# Side-chain changes in a minibinder against CheW

The target is the chemotaxis protein CheW from Paenibacillus.

Target sequence: MDTLQGEQFIELSVGSETCALRIKDIHEIIKMQGVTDIPFSKPTVKGVINLRGRIIPVMSLRNLLGMPDESYTKTSRIIIICRHEELIGLIVDKVNHITAYEEIHSPLSAAYEESSHGVFLGIASRGEQLIGILELEGLLGN

Starting binder sequence: MNFPSKEDKKAYLDALVRIAYEAAKIPGFTLEELLETYAEEGIKTSDEDISFLRLMFRITVRYLKNQ

Folding the sequences together gives this model.
Amino acid sequence: MDTLQGEQFIELSVGSETCALRIKDIHEIIKMQGVTDIPFSKPTVKGVINLRGRIIPVMSLRNLLGMPDESYTKTSRIIIICRHEELIGLIVDKVNHITAYEEIHSPLSAAYEESSHGVFLGIASRGEQLIGILELEGLLGN
Amino acid sequence: MNFPSKEDKKAYLDALVRIAYEAAKIPGFTLEELLETYAEEGIKTSDEDISFLRLMFRITVRYLKNQ
């Protein structure tokens, strides 16, 4: 059922697309800073940053979505997500605003059969626009 | 899109997601073919929906590859 009612979300941009994340999954949002390139076995990791003495791996949302990476701009941000007691940085093209949605559709579990809800936690509406609320566990993988 | 009821909107979204998921299982299936499939099923999509559909299909294809 719809367990997302009443929550707040961060709307963000990746390329020309808009999507959202649950704000409760987010530790903080910071401006871009230098990402130190470090060899990793996982191709989705761009490198690391030093956040107040903590070394945090950073991934690109564009890369996770199979989009070409682009040069960062003044609107680019790193969203720090807390996952399984670890911090992970997620580079996005822009953070638009924080909002709640009056109407959120949970994806059919039958459509994904044995998967929980696939790639979206829900599909929200803002006017005529449909906005996917991303499922971080599926997106980030293990 | 305007919908007569919340139930109609839910059915519309369920169909979009379901058809995209099945299409994503087929190697090489394109967004253009997905849009044609929606049309063949009588599912009307607007220009505002195309942006969402493109993102949804892209993520679903990537998700299934990483399973």

All structures and effects on binding described here are computed predictions, not measurements.

## Step 1: L13I

Modelling L13I suggests better binding to the target than the starting design achieves. In the binder's first helix, L13 rests against target H105 and L130. Isoleucine keeps both partners and also reaches target I123, while binder R62 loses a hydrogen bond to the backbone of target N63. The two side chains are the same size, so the benefit plausibly comes from shape, with isoleucine branching closer to the backbone. This variant becomes the reference, the best design so far and the basis for further changes.

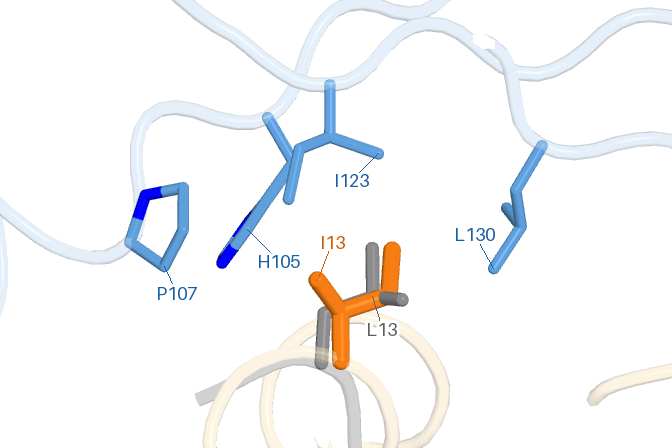
Binder change L13I, with the old side chain gray, the new one orange, and target H105, P107, I123 and L130 blue. In every panel, a dashed line is a polar contact in that particular model; the discussion ignores those that don't recur across predictions.

## Step 2: R62E

Should the binder carry R62E, its affinity is expected to fall. R62, in the third helix, lies against target L64 and L65 and hydrogen-bonds to the L64 backbone. Glutamate touches target L65 and G66 but cannot donate a hydrogen bond to a backbone carbonyl, which may explain the loss. Binder L55 also parts from target C19. The reference keeps R62.

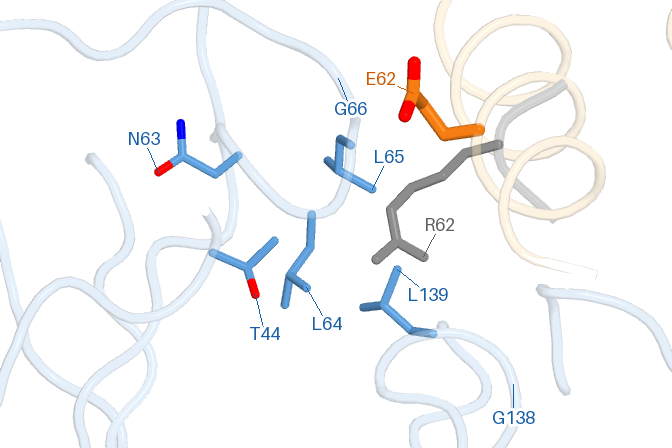
Binder change R62E beside target N63, L64, L65 and G66.

## Step 3: D14E and D49N

All told, the variant with D14E and D49N is predicted to bind about as well as the reference. In the first helix, E14 retains the negative charge but gives up aspartate's contact with target P107. In the third, N49 settles against target L130, which D49 only grazes. Binder F52 gains target G132, and binder R62 recovers its bond to the target N63 backbone. These gains may offset the loss, and neither change is kept.

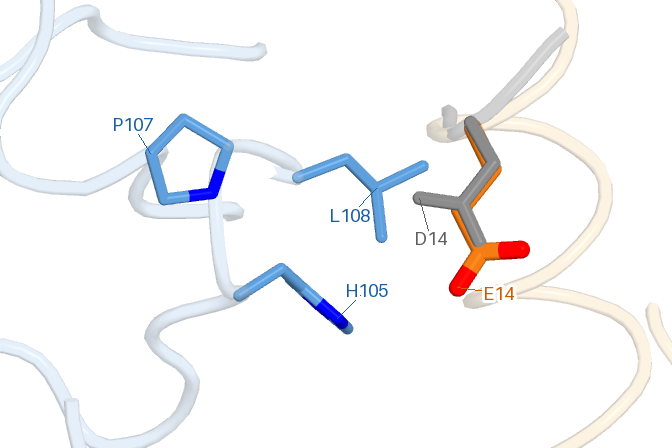
Binder change D14E with target H105, P107 and L108.

## Step 4: M1N and R58V

M1N and R58V together make a binder that is likely poorer than the reference, as modelled. At the binder's amino terminus, N1 makes fuller contact with target E128 than methionine does. In the third helix, R58 spans target L65 and M67, whereas the shorter valine reaches only L65. Lost reach is a possible cause, but the two effects cannot be separated. Both changes are dropped.

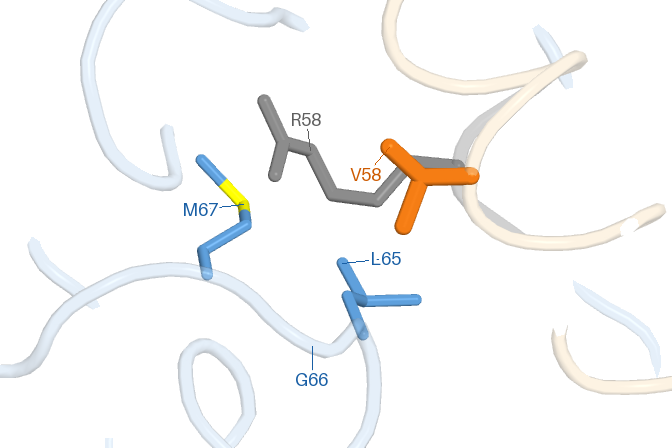
Binder change R58V near target L65, G66 and M67.

## Step 5: M1H and I13F

Following M1H and I13F, predicted binding is reduced. Binder H1 adds a backbone hydrogen bond to target E128 and a contact with L130, and binder F13 keeps all of isoleucine's partners. Elsewhere, binder F52 gains target G132, but hydrogen bonds disappear between binder K9 and target S125 and between binder S51 and target E17. Accommodating the new rings may disturb these polar pairs. The reference stands.

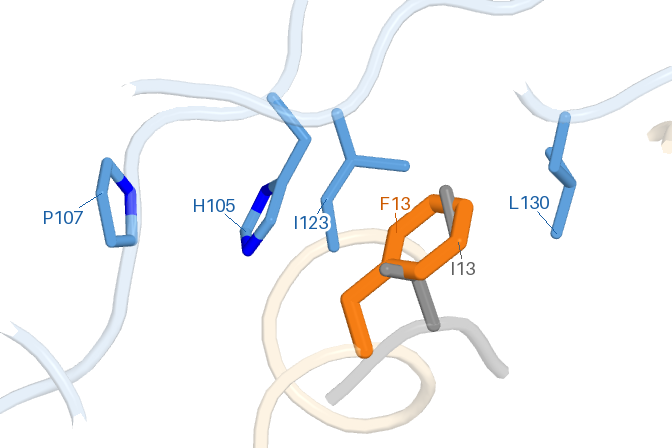
Binder change I13F among target H105, P107, I123 and L130.

## Step 6: I13V and R58D

The variant with I13V and R58D shows a loss of predicted affinity. Binder V13 retains target H105 but no longer reaches I123 or L130, and binder D58 finds no lasting partner. The salt bridge from binder R54 to target E17 also goes, as do the contacts of binder F52 and L55 with target F120 and C19, respectively. Shortening side chains on both helices probably loosens the interface broadly. Neither change is retained.

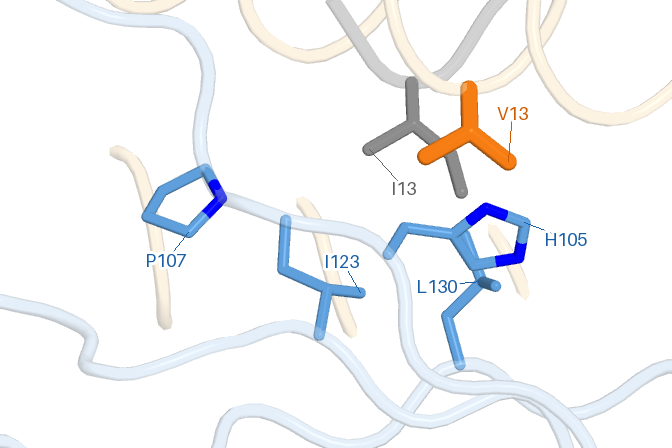
Binder change I13V with target H105, P107, I123 and L130.

## Step 7: D14N

Modelling D14N suggests poorer binding to the target. Binder D14 sits against target P107, while asparagine merely brushes target L108. Because the amide is nearly the same size as the carboxylate, this single change points to a role for negative charge, although no salt bridge accounts for it. The reference keeps D14.

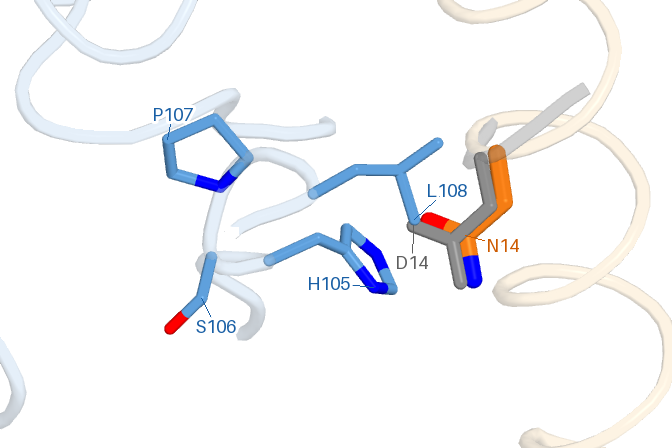
Binder change D14N alongside target H105, S106, P107 and L108.

## Step 8: D14S

Should the binder carry D14S, its affinity is predicted to fall. The small, neutral serine leaves target P107 and makes only glancing contact with S109. Binder F52 and R62 gain the same contacts as in step 3, evidently without making up the difference. A hydroxyl seems an inadequate substitute for the carboxylate, and the change is set aside.

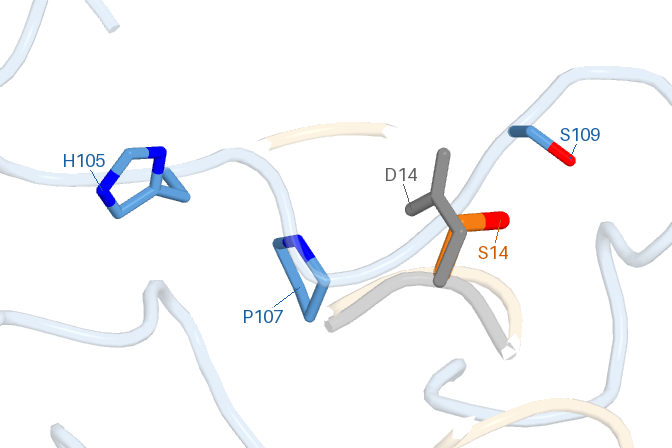
Binder change D14S near target H105, P107 and S109.

## Step 9: L16F and R58Y

All told, the variant with L16F and R58Y is predicted to bind far more weakly. In the reference, L16 of the first helix only skims target L130, and binder R58 lies across target L65 and M67. The variant cannot be placed reliably on the target, so there are no new contacts to interpret. Either rigid ring might be hard to accommodate. Both changes are discarded.

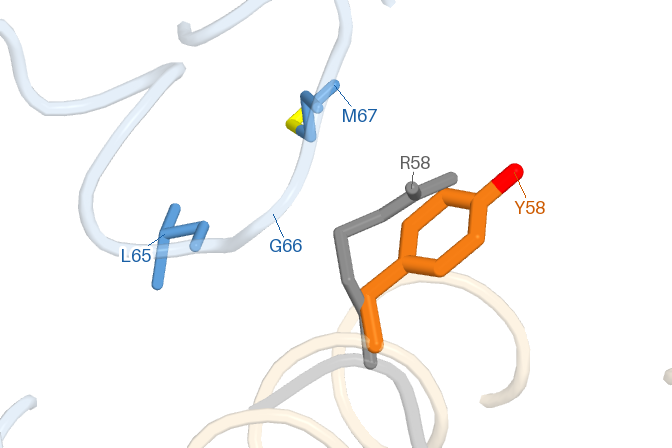
Binder change R58Y with target L65, G66 and M67.

## Step 10: D14L

With D14L, the binder is expected to be far poorer than the reference. Leucine replaces the carboxylate next to target P107 with a hydrocarbon, and no dependable binding arrangement emerges. Contacts cannot explain the result, but the series suggests that this position prefers an acid, does less well with neutral polar groups and tolerates a hydrophobic one least. D14 stays.

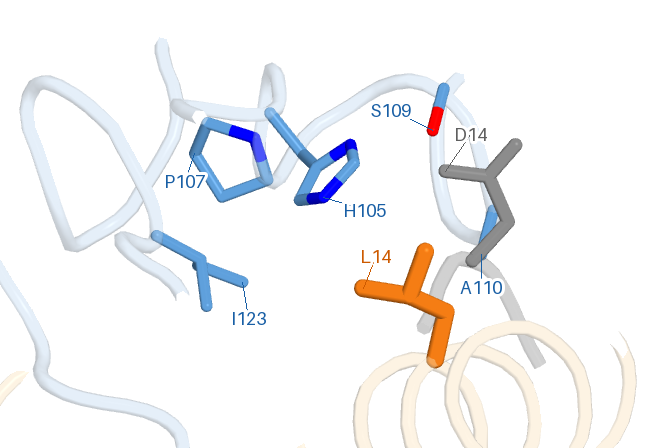
Binder change D14L with target H105, P107, S109, A110 and I123.

## Step 11: I59A and R62H

Following I59A and R62H, both in the third helix, predicted binding is enhanced. Binder I59 touches target L65, V119 and F120, of which alanine keeps only L65. Binder H62 hydrogen-bonds to the backbone of target N63 instead of L64, and rests against L65 and G66. Unlike glutamate, histidine can still act as a donor.

Binder F52, L55 and R58 lose contact with target F120, C19 and L65, respectively, so added packing does not explain the gain. Alanine may let the helix sit more comfortably, but neither change can be credited alone. Both enter the new reference.

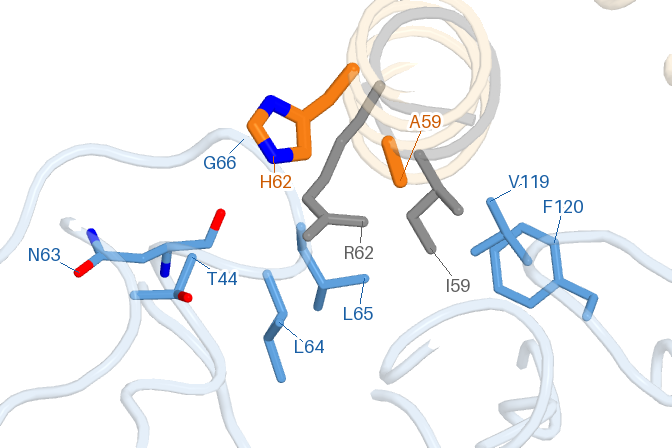
Binder changes I59A and R62H with target N63, L64, L65, G66, V119 and F120.

## Step 12: V17Y and Y63L

The variant with V17Y and Y63L loses predicted affinity. In the first helix, V17 scarcely meets target I123, whereas tyrosine leans on target P107. In the third, Y63 covers target G118, V119 and G138, and leucine retains only G118. Glycines leave the backbone exposed to a flat ring, so losing that cover may outweigh the gains, which include binder F52 returning to target F120. Y17 could also be responsible. The reference is unchanged.

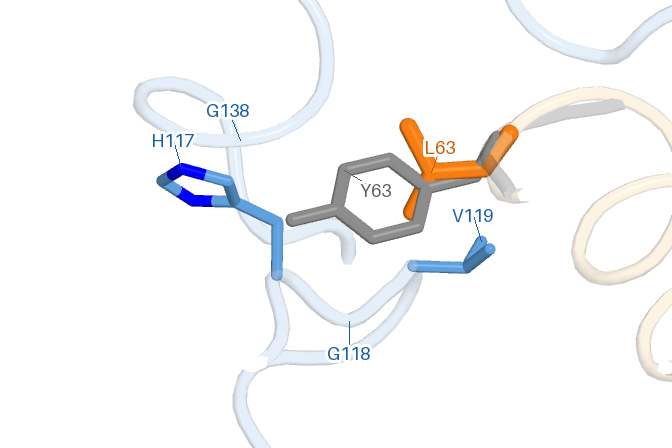
Binder change Y63L beside target H117, G118, V119 and G138.

## Step 13: I13L and R58M

Modelling I13L with R58M suggests poorer binding. Here isoleucine and leucine at binder position 13 both touch target H105 and L130. Binder M58 meets target M67 where arginine meets G66, and binder F52 and L55 both gain target F120. These contacts offer no clear reason for the decline, though it agrees with the preference for isoleucine in step 1. Neither change is kept.

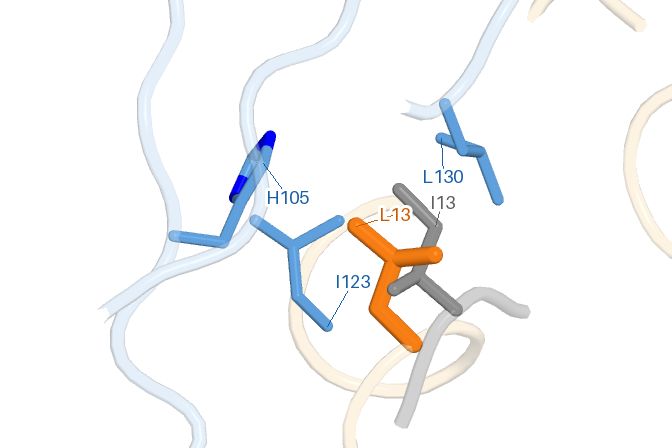
Binder change I13L among target H105, I123 and L130.

## Step 14: K9R and D49V

Should the binder carry K9R and D49V, its affinity is expected to rise. In the first helix, R9 preserves lysine's salt bridge to target E103 and also lies against that residue, while giving up the hydrogen bond to target S125. Binder V49 nestles against target L130, and binder F52 gains target I131. Valine plausibly suits a site beside a leucine, and it removes a negative charge near target E128. The share due to each change is unknown, and both pass into the new reference.

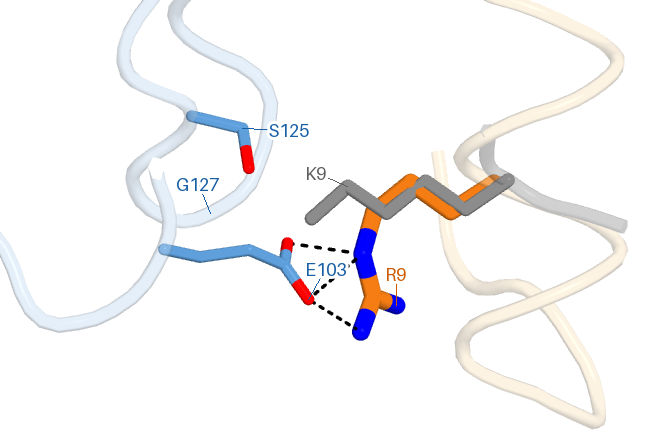
Binder change K9R with target E103, S125 and G127.

## Step 15: I13Q and F52H

All told, the variant with I13Q and F52H is computed to bind far more weakly. In the reference, binder I13 touches target H105 and L130, while F52 reaches from the third helix to target I123, L130 and I131. The variant has no trustworthy placement on the target. Making both side chains more polar probably undermines their shared hydrophobic contact around target L130. The reference keeps I13 and F52.

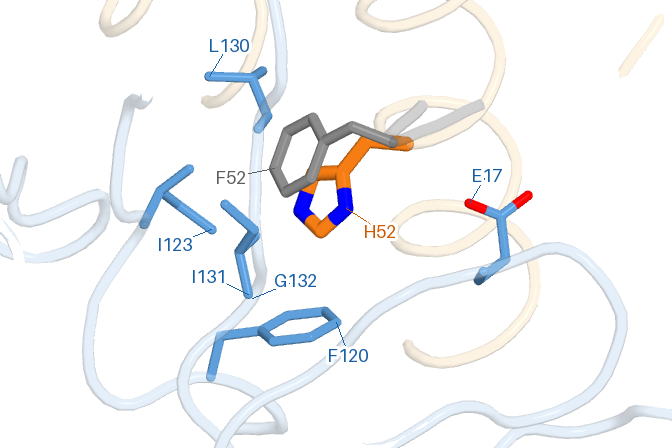
Binder change F52H with target E17, F120, I123, L130, I131 and G132.

## Step 16: D47P

With D47P, the binder is predicted to be on par with the reference. Neither side chain at this third-helix position holds a contact with the target. Proline often disrupts helices but may be tolerated here because it lies near the start of one. Binder Y63 gains a hydrogen bond to the backbone of target H117, without evident benefit. The change is not carried forward.

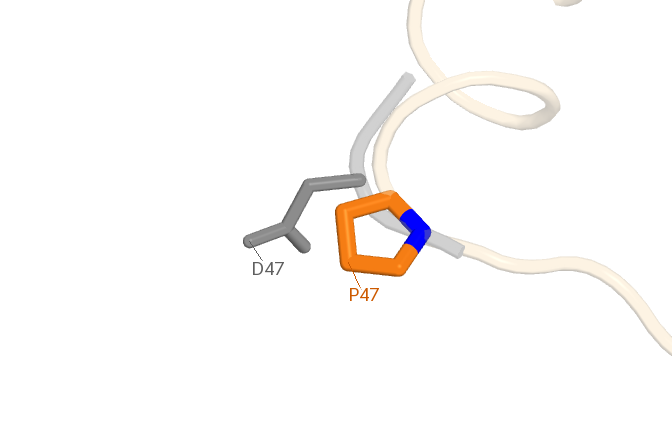
Binder change D47P, with no target residue close enough to be drawn.

## Step 17: L55R and A59F

Following L55R and A59F, predicted binding is greatly reduced. In the third helix, L55 touches target E17 and L65, whereas arginine forms a salt bridge with E17 and a hydrogen bond to the target L130 backbone. Binder F59 extends beyond alanine's sole partner, target L65, to E17, M67, V119 and F120.

The binder shifts on the target, however. Its D14 gains target H105 and P107, but its S51 and R54 lose their bonds to target E17, and its F52 leaves target I131. The larger side chains appear to make their contacts by displacing a better arrangement. Neither is kept.

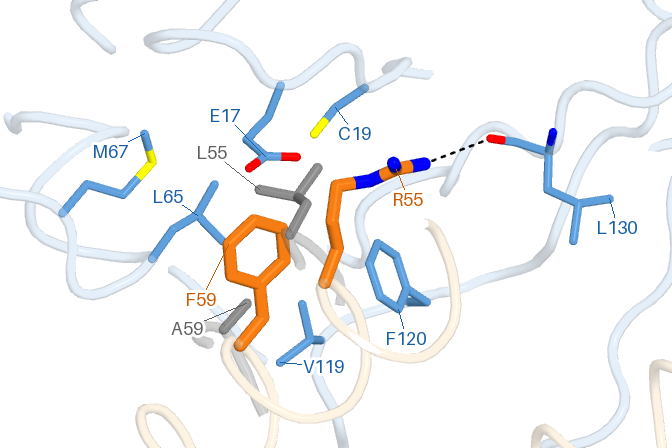
Binder changes L55R and A59F with target E17, L65, M67, V119, F120 and L130.

## The best design and what CheW wants from a binder

The best design is the reference from step 14. It carries K9R, L13I, D49V, I59A and R62H, has a confidently modelled interface, and is predicted to bind far better than the start.

Final binder sequence: MNFPSKEDRKAYIDALVRIAYEAAKIPGFTLEELLETYAEEGIKTSDEVISFLRLMFRATVHYLKNQ

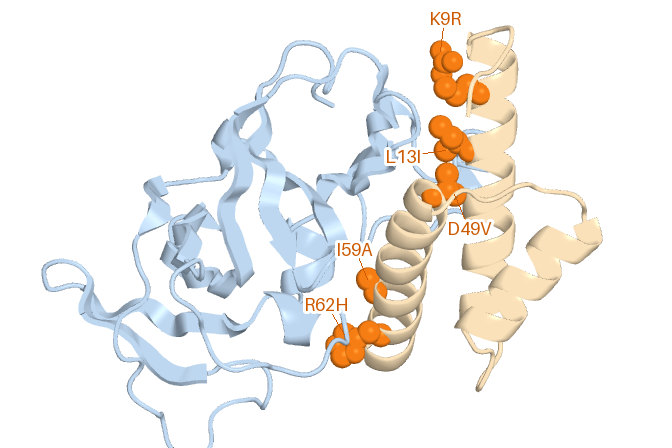
The whole final complex, with the target pale blue, the binder pale orange, and side chains that differ from the start as orange spheres.

The predictions favor hydrophobic side chains around target L130, supplied by binder I13, V49 and F52. Of these, only isoleucine's advantage over leucine is shown by a single change. Polar pairs accompany this patch: binder R9 meets target E103, and binder S51 and R54 meet target E17. Binder position 14 does best with an acid, and its aspartate hydrogen-bonds to target S109 in the final complex.

Farther along the third helix, the favored combination is L55 and a small A59 against target L65, R58 beside target G66, a hydrogen-bond donor such as H62 facing the target backbone, and aromatic Y63 over target G118, V119 and G138. Every replacement of binder R58 fares worse, though always alongside another change.

The predictions argue against neutral residues at binder position 14, especially leucine, and against glutamate at 62. Among paired changes, the most harmful are polar residues at 13 and 52, aromatic rings at 16 and 58, and added bulk at 55 and 59. New contacts seem to be worth little if making them moves the binder off those it already has.